# Reshaping a nanobody against UPF0235 protein DRQ04_00630

The target is DRQ04_00630, a small protein of the UPF0235 family. The binding site spans strands, helices and adjoining loops, mixing positively charged arginines with hydrophobic side chains.

Target sequence: MESVIRFRVKPGAGRNRVLGVDELGIVHVEIKEPPQKGKANRELIRFLARLTGIDREKIRIKSGLTSRDKRIAFEGADRETVLSRIIG

Starting nanobody (VHH) sequence: QVQLQESGGGLVQAGGSLRLSCAASGSTLRRLEEGWYRQAPGKEREFVAAIQGRNFTDYADSVKGRFTISRDNAKNTVYLQMNSLKPEDTAVYYCAVLLYSLGPYEYWGQGTQVTVSS

Structure prediction before any mutation:
């Protein structure tokens, strides 16, 4: 099974942080790495893997590789489980 | 409302250790992030360590490998274990909490003094 969650990403921040989930179900995050050369995307996947406990290879950006608005797929967990791990 | 109370500060020799505690009371809302910041005289408050979600920890470069953040959810308490302390670690240490909400909220403790003598 696979769940897809929308993220709004602010790259080049002081550190990696989850800021919350808005009324549209979009998870807002800050990522310390800059957007250039895929650095923010790689760091985002690393951050989500550590936060959720889901292996990095099971987390993929489905859309928005060059956009702050991203759809990210998580293999092996439903949406509620992923969100509960992200927001605690 | 959340109230935060730091404890465990004090005077310690360089190379020594201290454990700071931050007890939270007044609210049981989910915590998005719990963390420690510090402020030395004449300097801006700076990030030290944070814990987010189930097990994500983050540290300032200056304390990596020496400090460890942890929490005990049953006691609503966050800890900062500080090892191999240096005079440069001298500061007032503040705990801070970001609660789950539609807008970001941060709550701060009153601070606890840590003084590291050479």

Residues are numbered sequentially along each chain, not by an antibody scheme. All structures and outcomes here are computed, not measured. Each mutant is built from and compared with the template, the best design so far.

## 1. G53->W and R54->Y

In the binder's CDR2, G53 grazes target L51, R85 and I86, while R54 sits near the like charge of target R85. What happens with G53->W and R54->Y together?

The pair is predicted to be deleterious, so the template stands. The mutant cannot be placed reliably on the target. Tryptophan may not fit where glycine does, but neither mutation is tested alone.

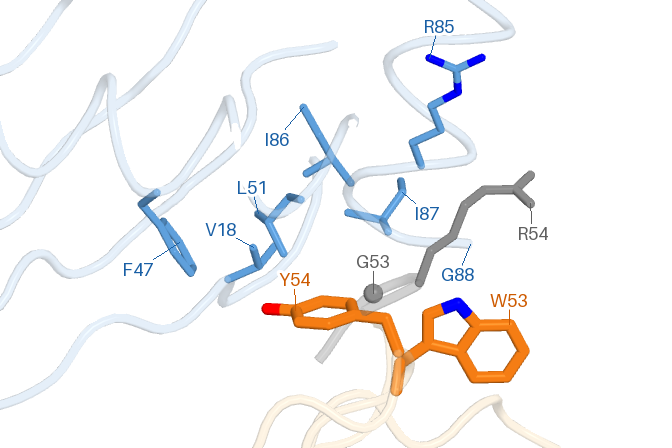
G53->W and R54->Y near target L51, R85 and I86, with old side chains gray, new ones orange and target residues blue. Throughout, dashed lines are the polar contacts of just the one model drawn; the discussion ignores those that don't recur across predictions.

## 2. E33->W

Binder E33, in CDR1, forms salt bridges with target R15 and R17. How does E33->W fare?

This mutation is predicted to be neutral and is not kept. The salt bridges disappear, and W33 packs against target R17. An aromatic ring can lie favorably against arginine, which may offset the lost charge pairing.

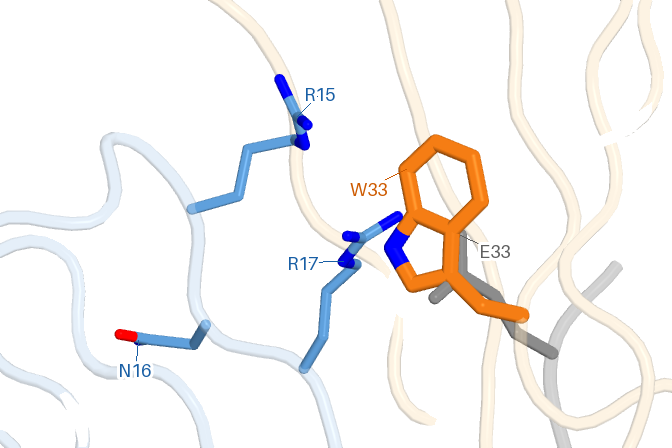
E33->W beside target R15, N16 and R17.

## 3. L98->Q

In CDR3, binder L98 makes only slight contact with target R17 and V18. What follows from L98->Q?

The predicted effect is deleterious, and leucine stays. No dependable binding mode emerges, and the light original contacts do not explain why. Leucine may support the loop in a way that polar glutamine cannot.

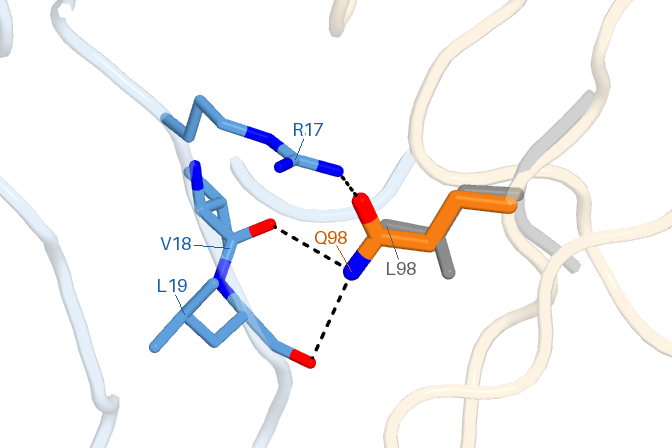
L98->Q with target R17, V18 and L19.

## 4. E106->F

Binder E106, in CDR3, makes a salt bridge with target R17. What does E106->F do?

It is predicted to be deleterious, leaving the template unchanged. The mutant's placement is uncertain, but phenylalanine cannot pair charges with arginine, so losing the salt bridge is a plausible cause.

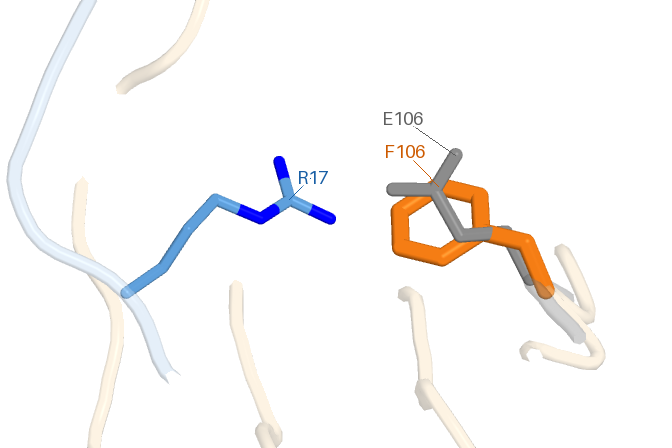
E106->F next to target R17.

## 5. Q52->Y and T57->W

In CDR2, binder Q52 hydrogen-bonds to the backbone of target N16 and V18 and rests against target F47. Binder T57 makes a backbone hydrogen bond to target R50. How do Q52->Y and T57->W affect the design?

Together they are predicted to be deleterious and are dropped. The modelled complex is too uncertain to show new contacts. Tyrosine probably cannot reproduce glutamine's amide hydrogen bonds, although the bulk of tryptophan could also be responsible.

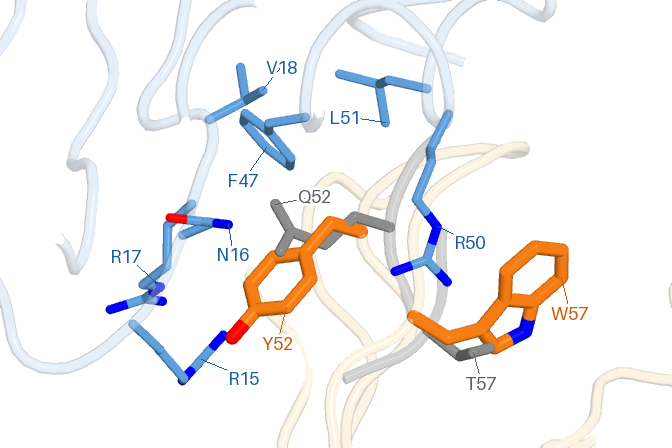
Q52->Y and T57->W laid onto the template's pose, with target N16, V18, F47 and R50.

## 6. F56->Y

Binder F56, in CDR2, nestles against target N16, F47, R50 and L51. What comes of adding a hydroxyl through F56->Y?

The mutation is predicted to be beneficial, and this mutant becomes the template. Y56 retains the packing against target F47, R50 and L51 and hydrogen-bonds to N16. Tyrosine seems to suit a hydrophobic patch with a polar edge, its ring covering the patch while its hydroxyl is available to the rim.

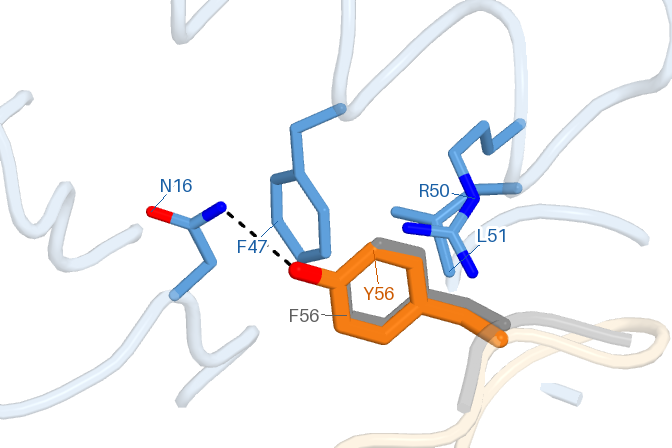
F56->Y among target N16, F47, R50 and L51.

## 7. Y56->R and T57->Y

Binder Y56 now hydrogen-bonds to target N16 and packs against F47, R50 and L51, while binder T57 only brushes R50 in this template. What is the effect of Y56->R with T57->Y?

The combination is predicted to be strongly deleterious and is discarded. It yields no trustworthy pose. Arginine would remove the aromatic ring and bring positive charge near target R50, a likely penalty, though T57->Y may contribute.

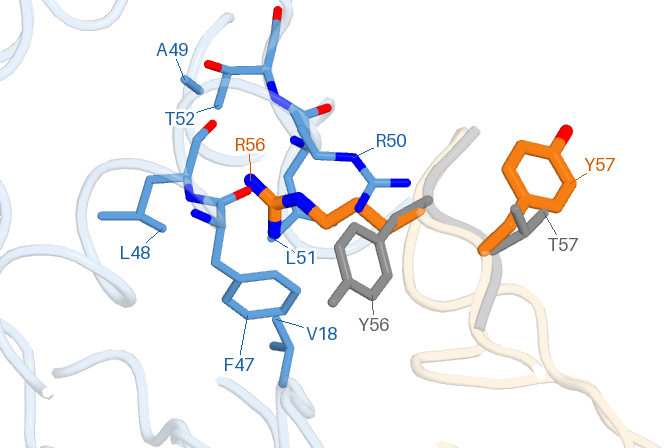
Y56->R and T57->Y laid onto the template's pose, near target F47, R50 and L51.

## 8. E33->G

Binder E33 still pairs with target R15 and R17. What happens when E33->G removes its side chain?

Removal is predicted to be deleterious, so E33 remains. G33 has no stable target contact. Binder Q52 also loses its hydrogen bond to the target N16 backbone and its packing against target F47, while gaining contact with R17. Given the neutral tryptophan in mutant 2, position 33 appears to need a side chain that engages arginine, through either charge or packing.

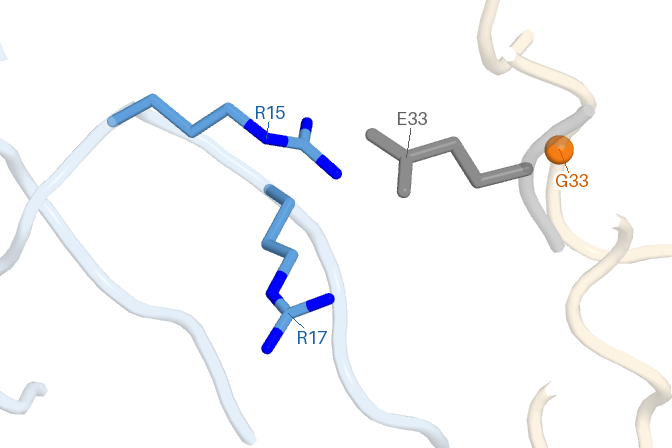
E33->G beside target R15 and R17.

## 9. R31->K and Y56->D

Binder R31, in CDR1, lightly touches target I87, and binder Y56 occupies the patch formed by target N16, F47, R50 and L51. Where do R31->K and Y56->D lead?

The prediction is strongly deleterious, and neither is carried forward. No reliable pose is found. Y56->D is the likelier cause, since it replaces a broad ring with a short charged group beside hydrophobic residues, but the mutations are not separated.

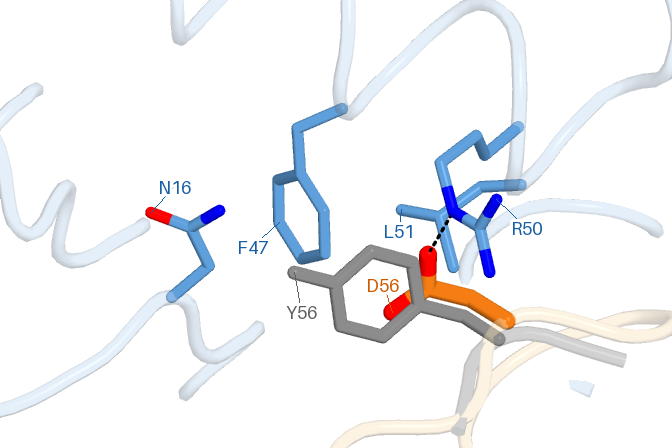
Y56->D with target N16, F47, R50 and L51.

## 10. R31->V and D58->W

Binder R31 just reaches target I87, and binder D58, in CDR2, just reaches target R15. How does the design respond to R31->V and D58->W?

This pair is predicted to be strongly deleterious, and the template holds. The mutant has no well-defined placement, and the faint original contacts do not explain so large an effect. D58 may offer useful negative charge near target R15, or tryptophan may crowd the site; a role for valine cannot be excluded.

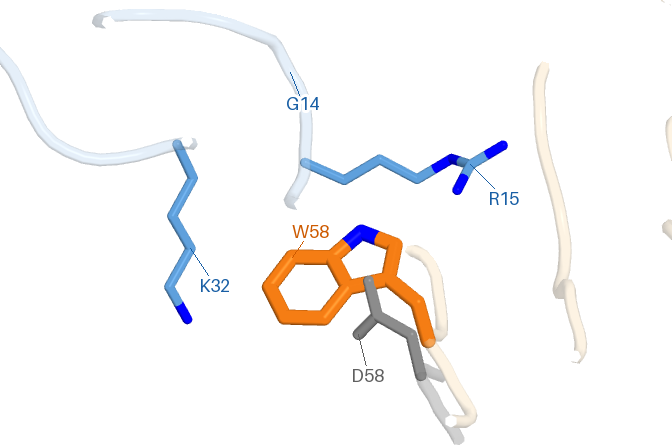
D58->W near target G14, R15 and K32.

## 11. R54->I and Y100->W

In this template, binder R54 skims target L51, T52, G53 and R85. Binder Y100, in CDR3, lies against target G20 and V21 and hydrogen-bonds to the V21 backbone. What results from R54->I with Y100->W?

The pair is predicted to be strongly beneficial, and both enter the template. I54 packs against target G88, while W100 spreads over target L19, G20, D22 and H28 without the old hydrogen bond. Binder E33 gains packing with target R17, as does binder P104 with target L19. Wider coverage of the strands and removal of positive charge near target R85 may both help, but their shares are unknown.

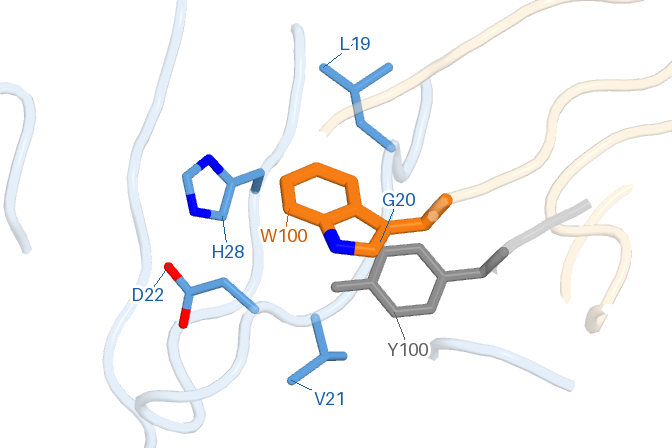
Y100->W with target L19, G20, V21, D22 and H28.

## 12. P104->Y

Binder P104, in CDR3, rests on target L19. How does P104->Y compare?

It is predicted to be strongly deleterious, so proline stays. Y104 contacts target L19 and G20, and binder I54 gains a backbone-to-backbone hydrogen bond with target L51 and packing with T52. However, binder L32, E33 and L98 lose their packing against target G20, R17 and L19, respectively. Proline's compact, rigid ring may hold CDR3 in a shape that lets these other residues settle.

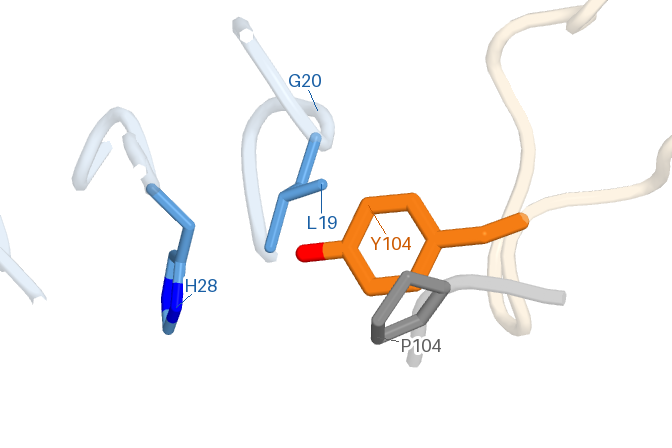
P104->Y near target L19, G20 and H28.

## 13. L32->F and L99->V

Binder L32, in CDR1, packs against target G20 and I87, whereas binder L99, in CDR3, has no persistent target contact. What do L32->F and L99->V bring?

They are predicted to be beneficial together, giving a new template. F32 keeps the old contacts and adds target L19 and V21, while V99 only grazes L19. A flat ring plausibly fits over target G20, where the lack of a side chain exposes the strand, although V99 may help indirectly.

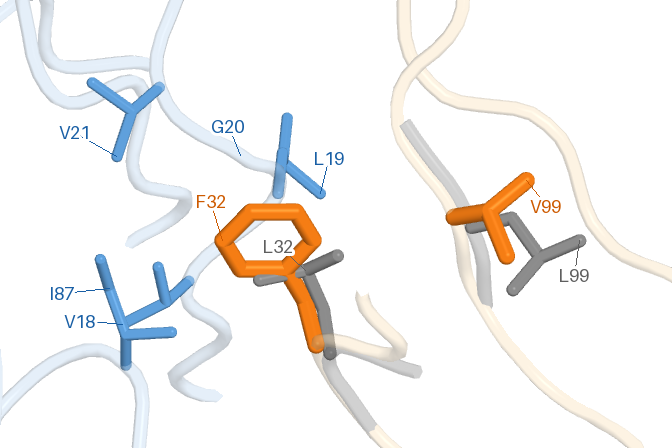
L32->F and L99->V with target L19, G20, V21 and I87.

## 14. F32->I and E106->W

Binder F32 covers target L19, G20, V21 and I87, and binder E106 pairs with target R17. What happens with F32->I and E106->W?

The predicted outcome is deleterious, and both are dropped. I32 trades target V21 for V18, and W106 packs against target L19 with no salt bridge. Binder E33 loses packing with target R17, while binder Q52 gains it but loses its bond to the target N16 backbone and its packing with F47. Losing E106 plausibly matters, as in mutant 4, and losing the ring at position 32 may too.

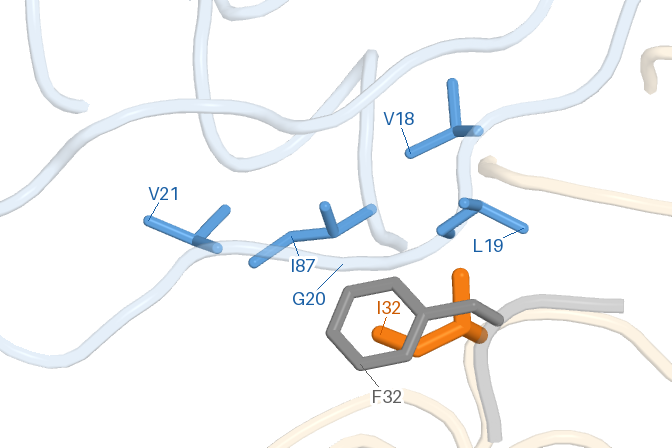
F32->I with target V18, L19, G20, V21 and I87.

## 15. R30->I

Binder R30, in CDR1, leans on target I87. What is the effect of R30->I?

The swap is predicted to be neutral and is not adopted. I30 also packs against I87, suggesting that either side chain supplies enough nonpolar surface. Binder F32 gains contact with target V18, and binder I54 gains a backbone hydrogen bond with target L51 and packing with T52, without a clear net benefit.

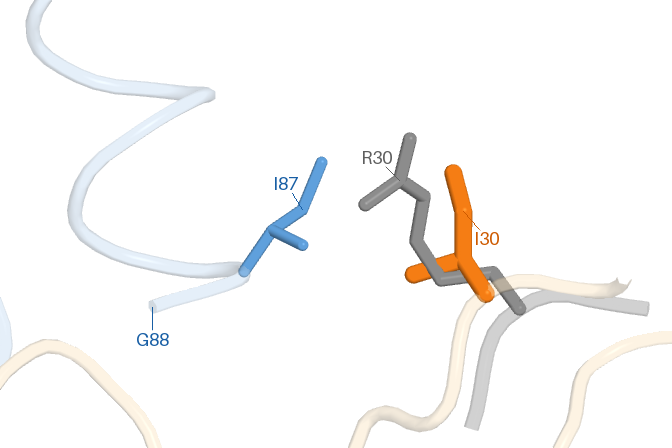
R30->I beside target I87 and G88.

## 16. R31->I

Binder R31 makes no lasting target contact in this template. How does R31->I fare?

The prediction is neutral, and R31 stays. I31 only brushes target I87, so this position probably contributes little directly.

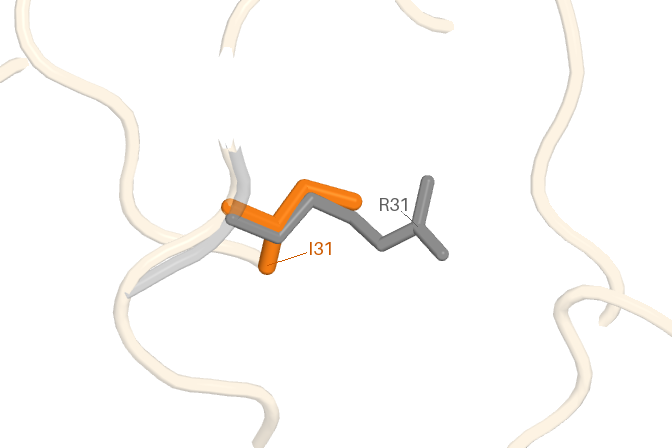
R31->I, with no target residue close enough to be drawn.

## What the predictions favor

The best design is mutant 13, which carries L32->F, R54->I, F56->Y, L99->V and Y100->W. Its interface is confidently modelled and predicted to be far better than the starting one.

Final sequence: QVQLQESGGGLVQAGGSLRLSCAASGSTLRRFEEGWYRQAPGKEREFVAAIQGINYTDYADSVKGRFTISRDNAKNTVYLQMNSLKPEDTAVYYCAVLVWSLGPYEYWGQGTQVTVSS

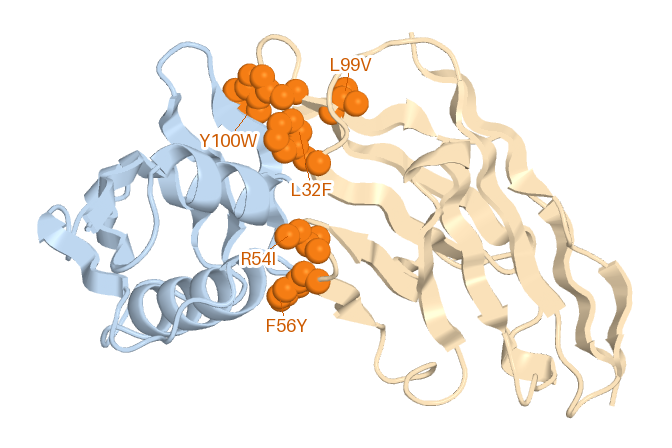
The final complex, with the target pale blue, the binder pale orange and side chains that differ from the start as orange spheres.

The predictions favor aromatic rings on two target surfaces. Binder F32 and W100 cover the strand around target L19, G20 and V21, with binder L98 and P104 also packing against L19. Each of these rings arrives with another mutation, so its individual benefit is inferred. Binder Y56 covers the helix at target F47, R50 and L51. Tyrosine is preferred to phenylalanine there, although its hydrogen bond to target N16 is absent from the final model. Uncharged binder I54 now packs against target R85.

Around target R15 and R17, the favored design is acidic and polar. Binder E33 pairs with both, D58 with R15 and E106 with R17. Binder framework residues Y37 and F47 add a hydrogen bond and packing, respectively, to R15, while binder Q52 hydrogen-bonds to the target backbone at N16 and V18.

In the binder, isoleucine is tolerated at 30 or 31 and tryptophan at 33. The predictions disfavor glycine at 33, glutamine at 98, phenylalanine at 106 and especially tyrosine at 104. Paired mutations also suggest, less directly, avoiding charge at 56 and bulky aromatics at 52, 53, 57 and 58.